# Antibody variants against a Bacillota nucleotidyltransferase domain-containing protein

The target was a nucleotidyltransferase domain-containing protein from Bacillota.

Target sequence: MQANLSEARNNLKNKLLANACVVISEIQKANLNNLLEIGLFGSLACNTFTCNSDADIYLVFDESIPDRTVKGMLRSIAEENNCDIVFINSSSLYKDNPDLLAAEILKNRIILWRKC

Starting antibody Fv, numbered sequentially along each chain: VH: QVQLQQSDAELVKPGASVKISCKASGYTFTSYGMHWAKQKPEQGLEWIGYIDPGSGGTKYNEKFKGKATLTADKSSSTAYMQLNSLTSEDSAVYFCKRSKGSHWGQGTTLTVSS VL: DIQMTQSPASLSVSVGETVTITCRASENVYAQLAWYQQKQGKSPQLLVYAASVLADGVPSRFSGSGSGTQYSLKINSLQSEDFGSYYCQHKYQIPRTFGGGTRLEIK

Computed backbone of the complex, before any changes:
């Protein structure tokens, strides 16, 4: 019984990660010039996810986030793969008094890709 | 295998109400939203609305507010759409569709006949 | 509401030809656009989402493109199973309106 419950939770975690991997792959195909970092945050990153959770993906950009057309394309990809996606520039992420979004990301983020 | 099984065709009189069901199987019902669409003969598709089965939260096309009510029963993995105050304009095929992928119900034909 | 205008409304073509169907939005939908195929008597099936991403299992002869208010679905080397109706849908805001459809018929 306990092994079956642990296996079921691992299967859900792997599903959420697989969904995120598809989204990340499609993002990388877009060759976004100023993309610095891709990672996970929120319930998946904190290991507090439930059967109702989506994978929360964040993208960090140098200087400015993408225009609305690029963001719209990325949101549509995320929605189709049961993921939430957010965009932040590095100056907003690392400022001395981070806003709510930056604080949420930094709390327990998992970095999946970073520009060297 | 993901399946969405809709209830059988309905023949009803004007002024009545009908409740169309969409029973989900092969996936976790509460993990995906459920959309509803209307298709009249010789006409295109109209989006009716959406329900989040986990929370019960809904969003509607303004055209269908008051006409359609979306609900979901987590215990039976079934989404419902109730259509009220039926007129001949409501005669159509109605589809449920899961939010991700290409998973549609088979359609439910509603005929409103005087 | 955002209106989606498809053209042509119908098209008569032969197997092996290349077809382009267009969809014009009344305002920018920021690439949040899907294409569906519907065979007579069947439910619609997703072909393309995010304007250009092919859905799982869709043959590579299908492709989507466009941005802003103008989007296209292209079918290269048409096959007999490709005849049917095609719809675009924006997913930018509520309501998520469909185009009026394009019926693709064998010549």
């Amino acid at each position: 019984m306990q092994a079956n419950l642990s296996e079921a939770r691992n299967n859900l975690k792997n599903k959420l990660l697989a969904n995120a991997c598809v989204v990340i792959s499609e993002i990388q195909k877009a060759n976004l010039n100023n993309l610095l970092e891709i990672g996970l945050f929120g319930s998946l990153a904190c290991n507090t996810f439930t059967c109702n959770s989506d994978a929360d993906i964040y993208l960090v950009f140098d200087e400015s986030i993408p225009d609305r057309t690029v963001k719209g394309m990325l949101r549509s990809i995320a929605e189709e793969n049961n993921c939430d996606i957010v965009f932040i520039n590095s100056s907003s992420l690392y400022k001395d008094n981070p806003d709510l979004l930056a604080a949420e990301i930094l709390k327990n983020r998992i970095i999946l890709w970073r520009k060297c | 295998q993901v399946q969405l099984q809709q209830s059988d065709a309905e023949l009803v009189k004007p002024g009545a109400s009908v409740k169309i069901s969409c029973k989900a199987s092969g996936y976790t019902f509460t993990s995906y939203g459920m959309h509803w669409a209307k298709q009249k003969p010789e006409q295109g598709l109209e989006w009716i609305g959406y329900i989040d089965p986990g929370s019960g939260g809904t969003k509607y096309n303004e055209k269908f507010k008051g006409k359609a009510t979306l609900t979901a029963d987590k215990s039976s993995s079934t989404a419902y759409m109730q259509l009220n105050s039926l007129t001949s304009e409501d005669s159509a095929v109605y589809f449920c569709k899961r939010s991700k992928g290409s998973h549609w119900g088979q359609g439910t034909t509603l005929t409103v006949s005087s | 509401d955002i209106q989606m205008t498809q053209s042509p409304a119908s098209l008569s073509v032969s197997v092996g030809e290349t077809v382009t169907i267009t969809c014009r939005a009344s305002e920018n939908v920021y690439a949040q656009l899907a294409w569906y195929q519907q065979k007579q008597g069947k439910s619609p099936q997703l072909l393309v989402y995010a304007a250009s991403v092919l859905a799982d299992g869709v043959p590579s002869r299908f492709s989507g493109s466009g941005s802003g208010t103008q989007y296209s679905l292209k079918i290269n080397s048409l096959q007999s199973e490709d005849f049917g109706s095609y719809y675009c849908q924006h997913k930018y805001q509520i309501p998520r309106t469909f185009g009026g459809g394009t019926r693709l018929e064998i010549k």

All structures and binding effects described here are model predictions, not experimental results.

## Light CDR1 and its neighbours

The first variant combined light Y30->S, A31->V and Q32->R, and its predicted affinity was lower than that of the starting design. These CDR1 residues had lain along a target helix: Y30 packed against target R68 and T69 and hydrogen-bonded to R68, A31 touched M73, and Q32 touched G72. The variant could not be placed reliably on the target, and no single swap could be blamed.

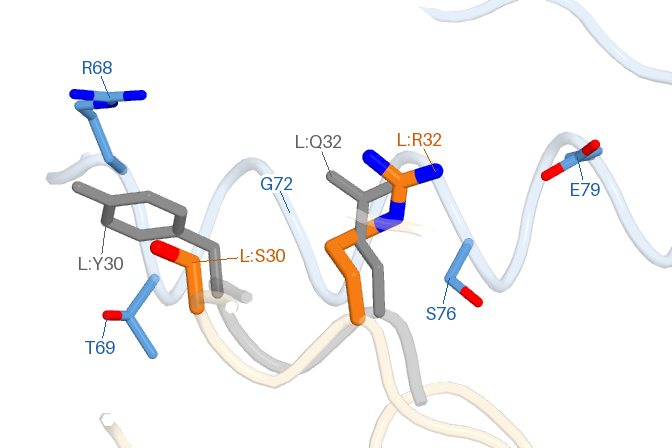
Light Q32->R and Y30->S overlaid on the earlier pose near target R68, T69, G72, S76 and E79, with old side chains gray, new ones orange and target residues blue. Here and below, any dashes link polar atoms that lie close in one sampled model; a bond that most other predictions lack is treated as absent in the text.

Heavy S31->L with light A31->N and Y49->H was also inferior by the score. Heavy S31 had hydrogen-bonded to the backbone of target C51, which a leucine side chain cannot do, and the framework residue light Y49 had rested on target I77 and E80. The new pose was too uncertain to interpret, and the starting design remained the incumbent.

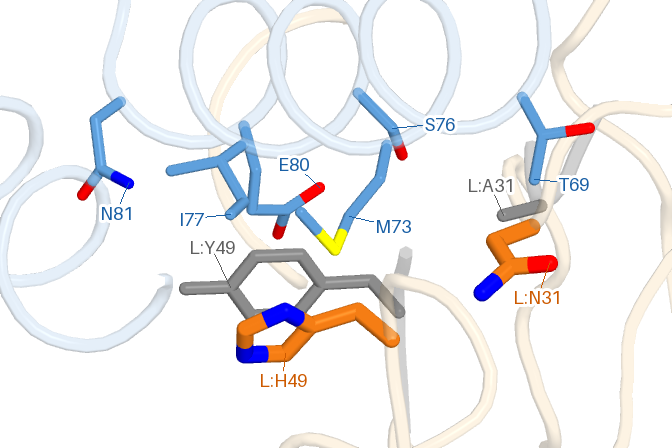
Light Y49->H and A31->N overlaid on the earlier pose near target T69, M73, I77 and E80.

## The heavy-chain loops and light CDR1

Heavy S99->H, in CDR3, was predicted to be strongly advantageous and was carried forward. The serine had only grazed target E80, and the histidine made similarly faint contact with E79, while heavy S31 lost its hydrogen bond to target C51. These contacts did not account for so large a gain.

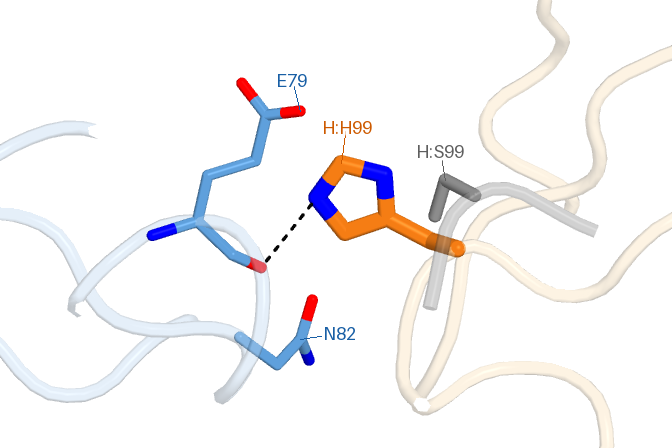
Heavy S99->H beside target E79 and N82.

With heavy K100->Y, predicted affinity fell below the new incumbent's. The lysine had no persistent target contact in that model, whereas the tyrosine packed against target D54, E79 and N82 and hydrogen-bonded to D84. Heavy T28 and S31 also gained contacts. The added contact was evidently not enough, perhaps because this acidic patch suits a positive charge better than a neutral ring.

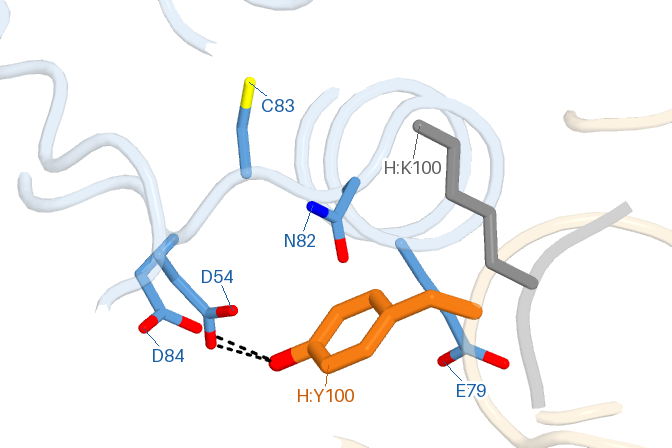
Heavy K100->Y among target D54, E79, N82 and D84, with the old binder laid onto the new pose.

Light Y30->W was predicted to be severely damaging. Tryptophan still packed against target R68 and T69, but the hydrogen bond to R68 was gone. An aromatic ring alone therefore seemed insufficient, and the shape or hydroxyl of tyrosine probably mattered.

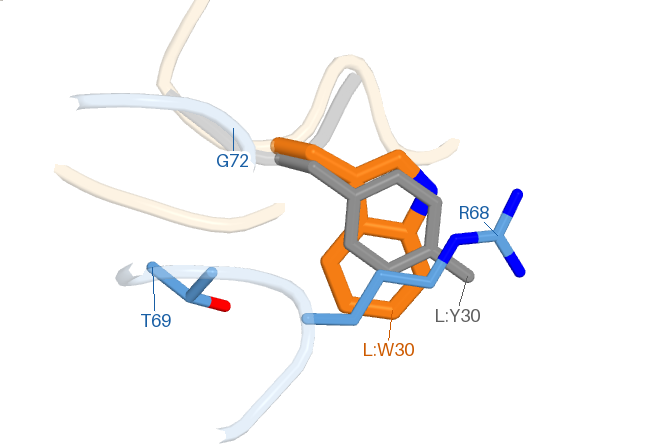
Light Y30->W beside target R68, T69 and G72.

The pair heavy Y32->K and light A31->L was superior by the score and became the incumbent. Heavy Y32 had scarcely reached target N82, while the lysine formed a salt bridge with D54. On the light chain, leucine kept the alanine's contact with target M73 and extended it to T69. Heavy T28, S31 and K100 also gained packing. Both charge pairing and fuller nonpolar contact were plausible causes, but their shares could not be separated.

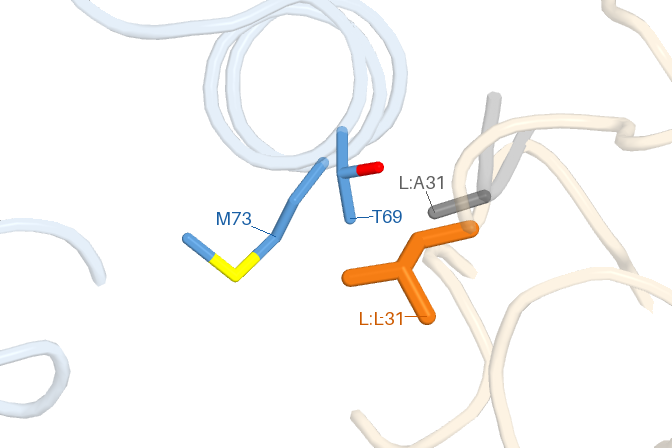
Light A31->L beside target T69 and M73.

Combining heavy S31->R, K100->R and G101->L lowered predicted affinity. In the incumbent, heavy K100 now formed salt bridges with target D54 and D84. Arginine kept these and added a hydrogen bond to the backbone of C83, while heavy R31 gained one to the backbone of target N52. Heavy L101 packed on target N81 and N82, its backbone bond moving from E79 to E80. However, heavy K32 lost its salt bridge and heavy T28 its packing on target C51, losses that may have outweighed the gains.

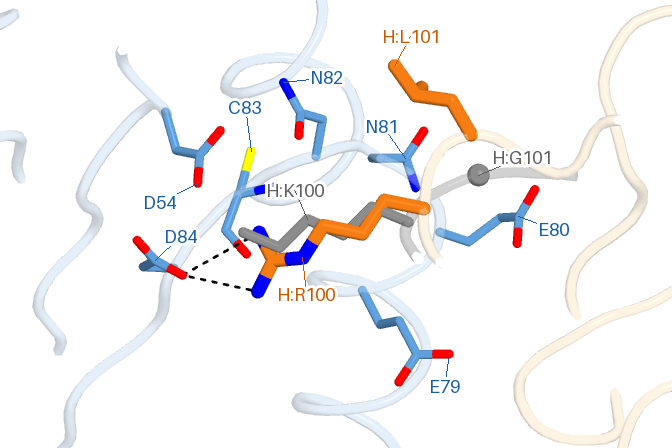
Heavy K100->R and G101->L near target D54, E79, E80, N81, N82 and D84.

## The light chain along the target helix

Light Q32->K alone was markedly inferior by the score. The glutamine had packed against target G72, and with lysine the model found no dependable pose. The cause was unclear, but simply adding a positive charge here did not help.

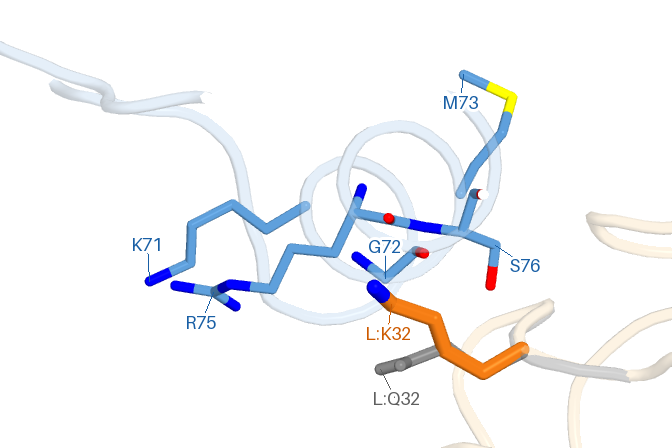
Light Q32->K overlaid on the earlier pose near target K71, G72, R75 and S76.

When light Q32->K was joined by light I94->F, predicted affinity was again far lower. I94, in CDR3, had made no lasting contact with the target, and the variant's placement was uncertain. Phenylalanine did not rescue the lysine swap, although its own effect remained unknown.

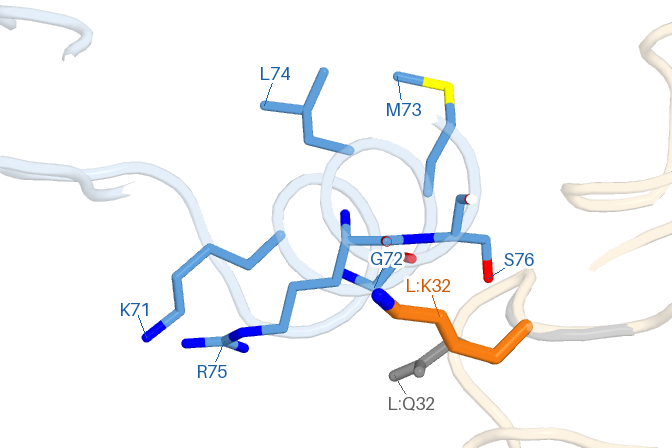
Light Q32->K, from the paired variant, overlaid on the earlier pose near target G72, M73, R75 and S76.

Heavy G101->Q with light L31->W and Y49->R was predicted to be very damaging. The glycine had shared a backbone hydrogen bond with target E79, light L31 had covered target T69 and M73, and light Y49 had packed on target I77 and E80 while bonding to N81. No reliable complex emerged. Added bulk or the loss of the tyrosine's flat packing surface could each have contributed.

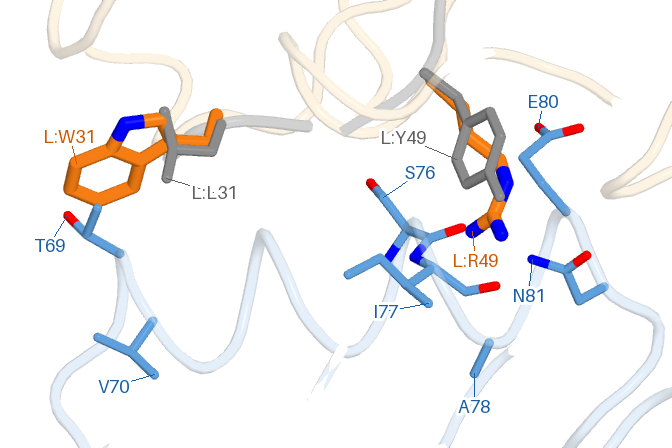
Light Y49->R and L31->W overlaid on the earlier pose near target T69, I77, E80 and N81.

Light Y30->H, K91->N and Y92->W together also gave a much lower predicted affinity. Both tyrosines had packed against target R68, with Y92 hydrogen-bonding to it, and K91 had formed a salt bridge with target E80. Neutral asparagine could not supply that charge pair, but without a trustworthy pose the loss could not be traced to one swap.

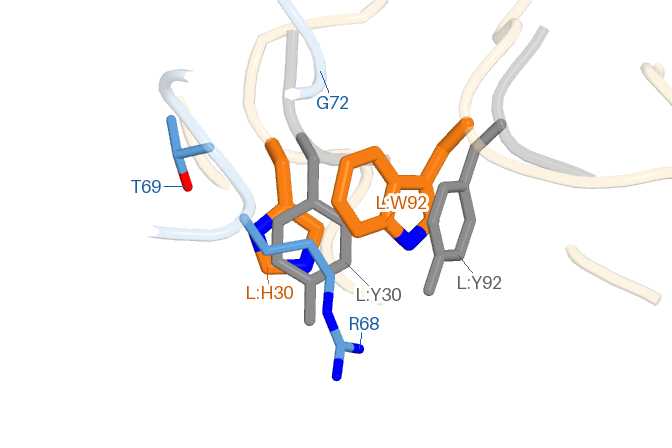
Light Y30->H and Y92->W overlaid on the earlier pose near target R68, T69 and G72.

The variant carrying light Q32->R, A51->G and V53->I was predicted to be advantageous, and all three swaps passed into the incumbent. Arginine kept the contact with target G72, packed against R75, hydrogen-bonded to S76 and formed a salt bridge with E79. In light CDR2, position 51 had no steady contact before or after, and I53 kept the valine's packing on target I77 but not on E26. Light Y49 gained contact with target S76, while light A50 lost target I77 and heavy T28 lost a bond to target N52.

Arginine was the likeliest contributor, since its long side chain and branched tip can engage several partners in a way lysine cannot. It was never tested alone, however, and had also appeared in the first variant, alongside different neighbours.

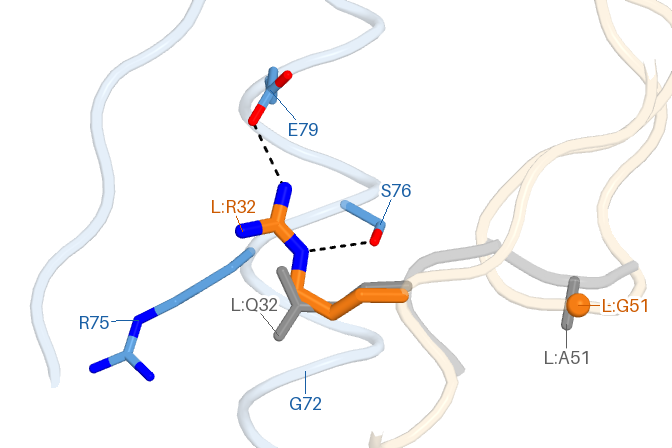
Light Q32->R and A51->G, shown with target G72, R75, S76 and E79.

Heavy H99->Y with light K91->Y and R96->Y was far inferior by the score. The histidine had packed against target E79, and light K91 and R96 had formed salt bridges with target E80 and E79, respectively. The variant had no well-defined pose. Removing the charged partners of these adjacent glutamates was a plausible cause, though the heavy swap may have shared in the loss.

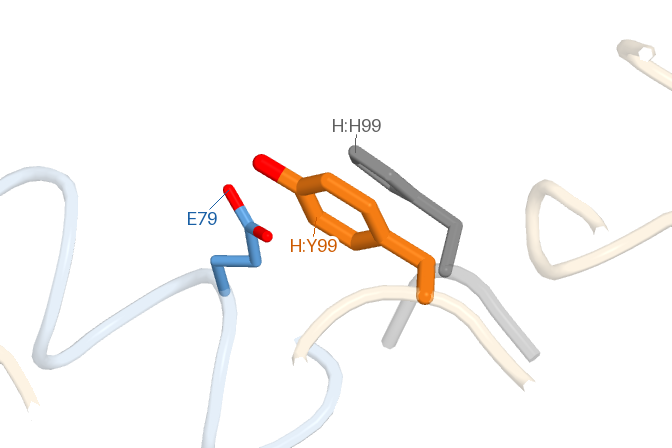
Heavy H99->Y overlaid on the earlier pose beside target E79.

## Heavy CDR3 and light CDR1

Heavy G101->F sharply reduced predicted affinity. The backbone hydrogen bond to target E79 disappeared, and the phenylalanine found no stable contact. The pose shifted, breaking distant interactions such as the bond from light Y30 to target R68. Glycine probably allowed a close approach or a loop conformation that a bulky residue could not.

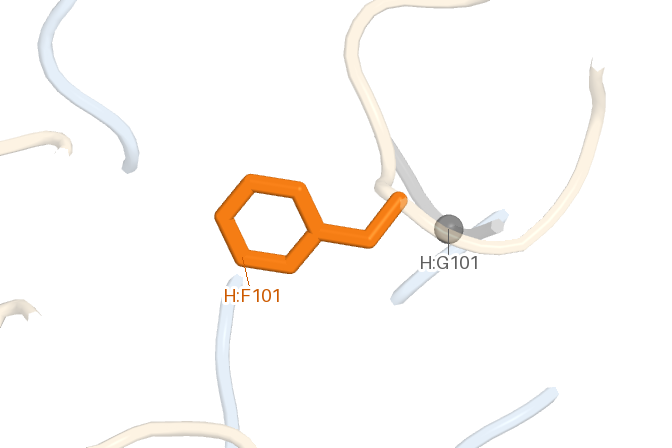
Heavy G101->F with the old binder laid onto the new pose, and no target residue near enough to be drawn.

Heavy H99->Q with light L31->G and R32->E was predicted to be highly damaging. Heavy Q99 only brushed target E79, and light G31 lost the leucine's packing on target T69 and M73. Light E32 gave up target S76 and E79 for salt bridges with R68 and R75. Meanwhile, light Y30 lost its bond to target R68, and light R96 lay close to the like-charged target R75. The new salt bridges apparently did not compensate for these changes.

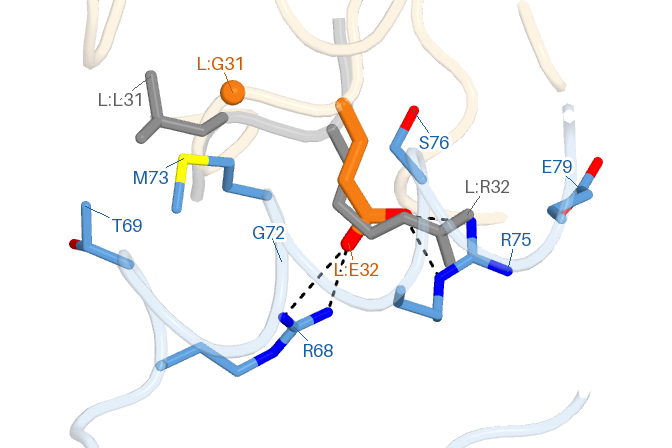
Light R32->E and L31->G near target R68, T69, M73, R75, S76 and E79.

For heavy G101->Y, predicted affinity was far below the incumbent's. Tyrosine packed against target N82, but the backbone bond to E79 was lost and the pose moved. Light Y30 and R32 lost their hydrogen bonds to target R68 and S76. Together with the phenylalanine result, this suggested that the position had little room for a ring, with or without a hydroxyl.

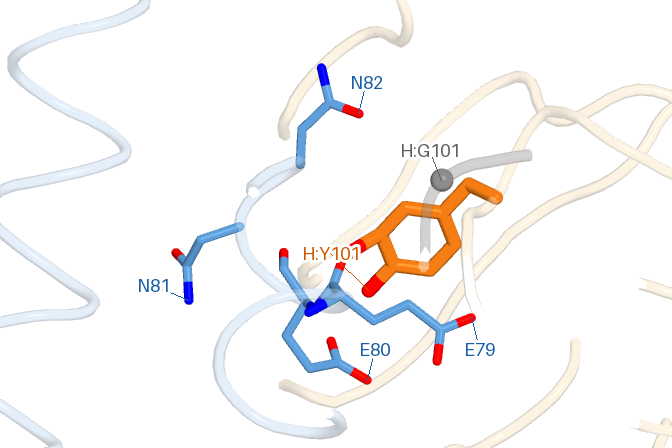
Heavy G101->Y near target E79, E80, N81 and N82, with the old binder laid onto the new pose.

Light Y30->R was likewise much inferior by the score. Arginine retained none of the tyrosine's contacts with target R68 and T69. The pose shifted, separating heavy T28, heavy K100 and light R32 from target C51, E79 and R75, respectively. Repulsion from target R68 may have added to the cost of losing the tyrosine.

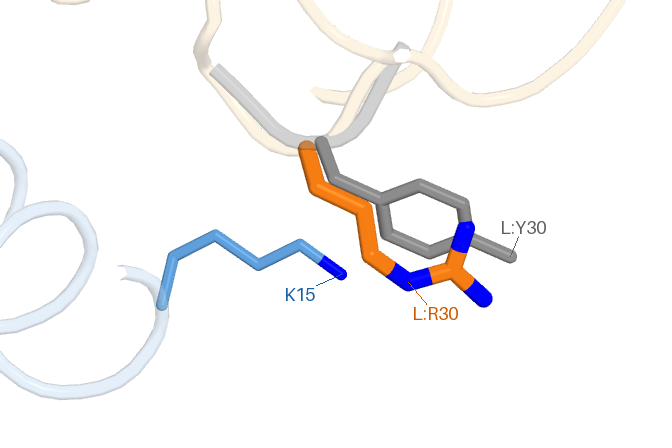
Light Y30->R with the old binder laid onto the new pose, shown with target K15.

## What the target wants from a binder

The best design carried heavy Y32->K and S99->H with light A31->L, Q32->R, A51->G and V53->I. It was far superior to the start by the score, and its interface was modelled with confidence.

Final sequence: VH: QVQLQQSDAELVKPGASVKISCKASGYTFTSKGMHWAKQKPEQGLEWIGYIDPGSGGTKYNEKFKGKATLTADKSSSTAYMQLNSLTSEDSAVYFCKRHKGSHWGQGTTLTVSS VL: DIQMTQSPASLSVSVGETVTITCRASENVYLRLAWYQQKQGKSPQLLVYAGSILADGVPSRFSGSGSGTQYSLKINSLQSEDFGSYYCQHKYQIPRTFGGGTRLEIK

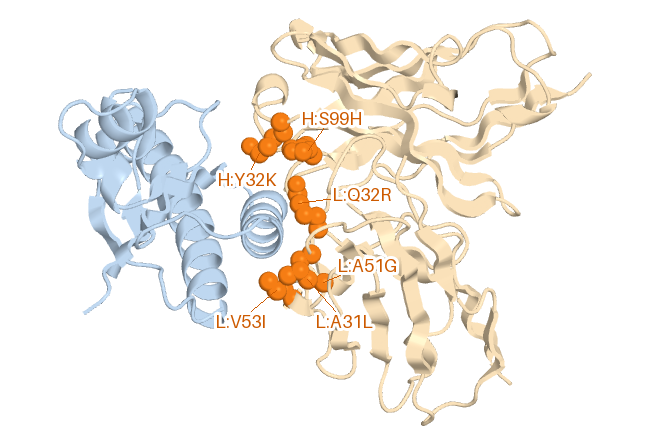
The final complex, with the target pale blue, the binder pale orange and side chains that differ from the start as orange spheres.

The predictions favored positive side chains facing the target's acidic residues: heavy K32 at D54, heavy K100 at D54 and D84, light R32 and R96 at E79, and light K91 at E80. They also favored histidine at heavy 99, beside target E79, although its benefit remained unexplained.

Along the helix, the favored design placed light Y30 and Y92 at target R68, and light Y49 against target S76, I77 and E80. Small to medium nonpolar residues covered the rest, with light L31 on target T69 and M73, light A50 on M73 and light I53 on I77. Several of these preferences rested only on combined swaps or on contacts in the final model.

The clearest changes to avoid, each predicted to be damaging on its own, were tryptophan or arginine at light 30, lysine at light 32, tyrosine at heavy 100, and an aromatic ring in place of heavy G101. Overall, the predictions favored adding contacts while preserving those tyrosines, the charge pairs and the close backbone approach of heavy G101 to target E79.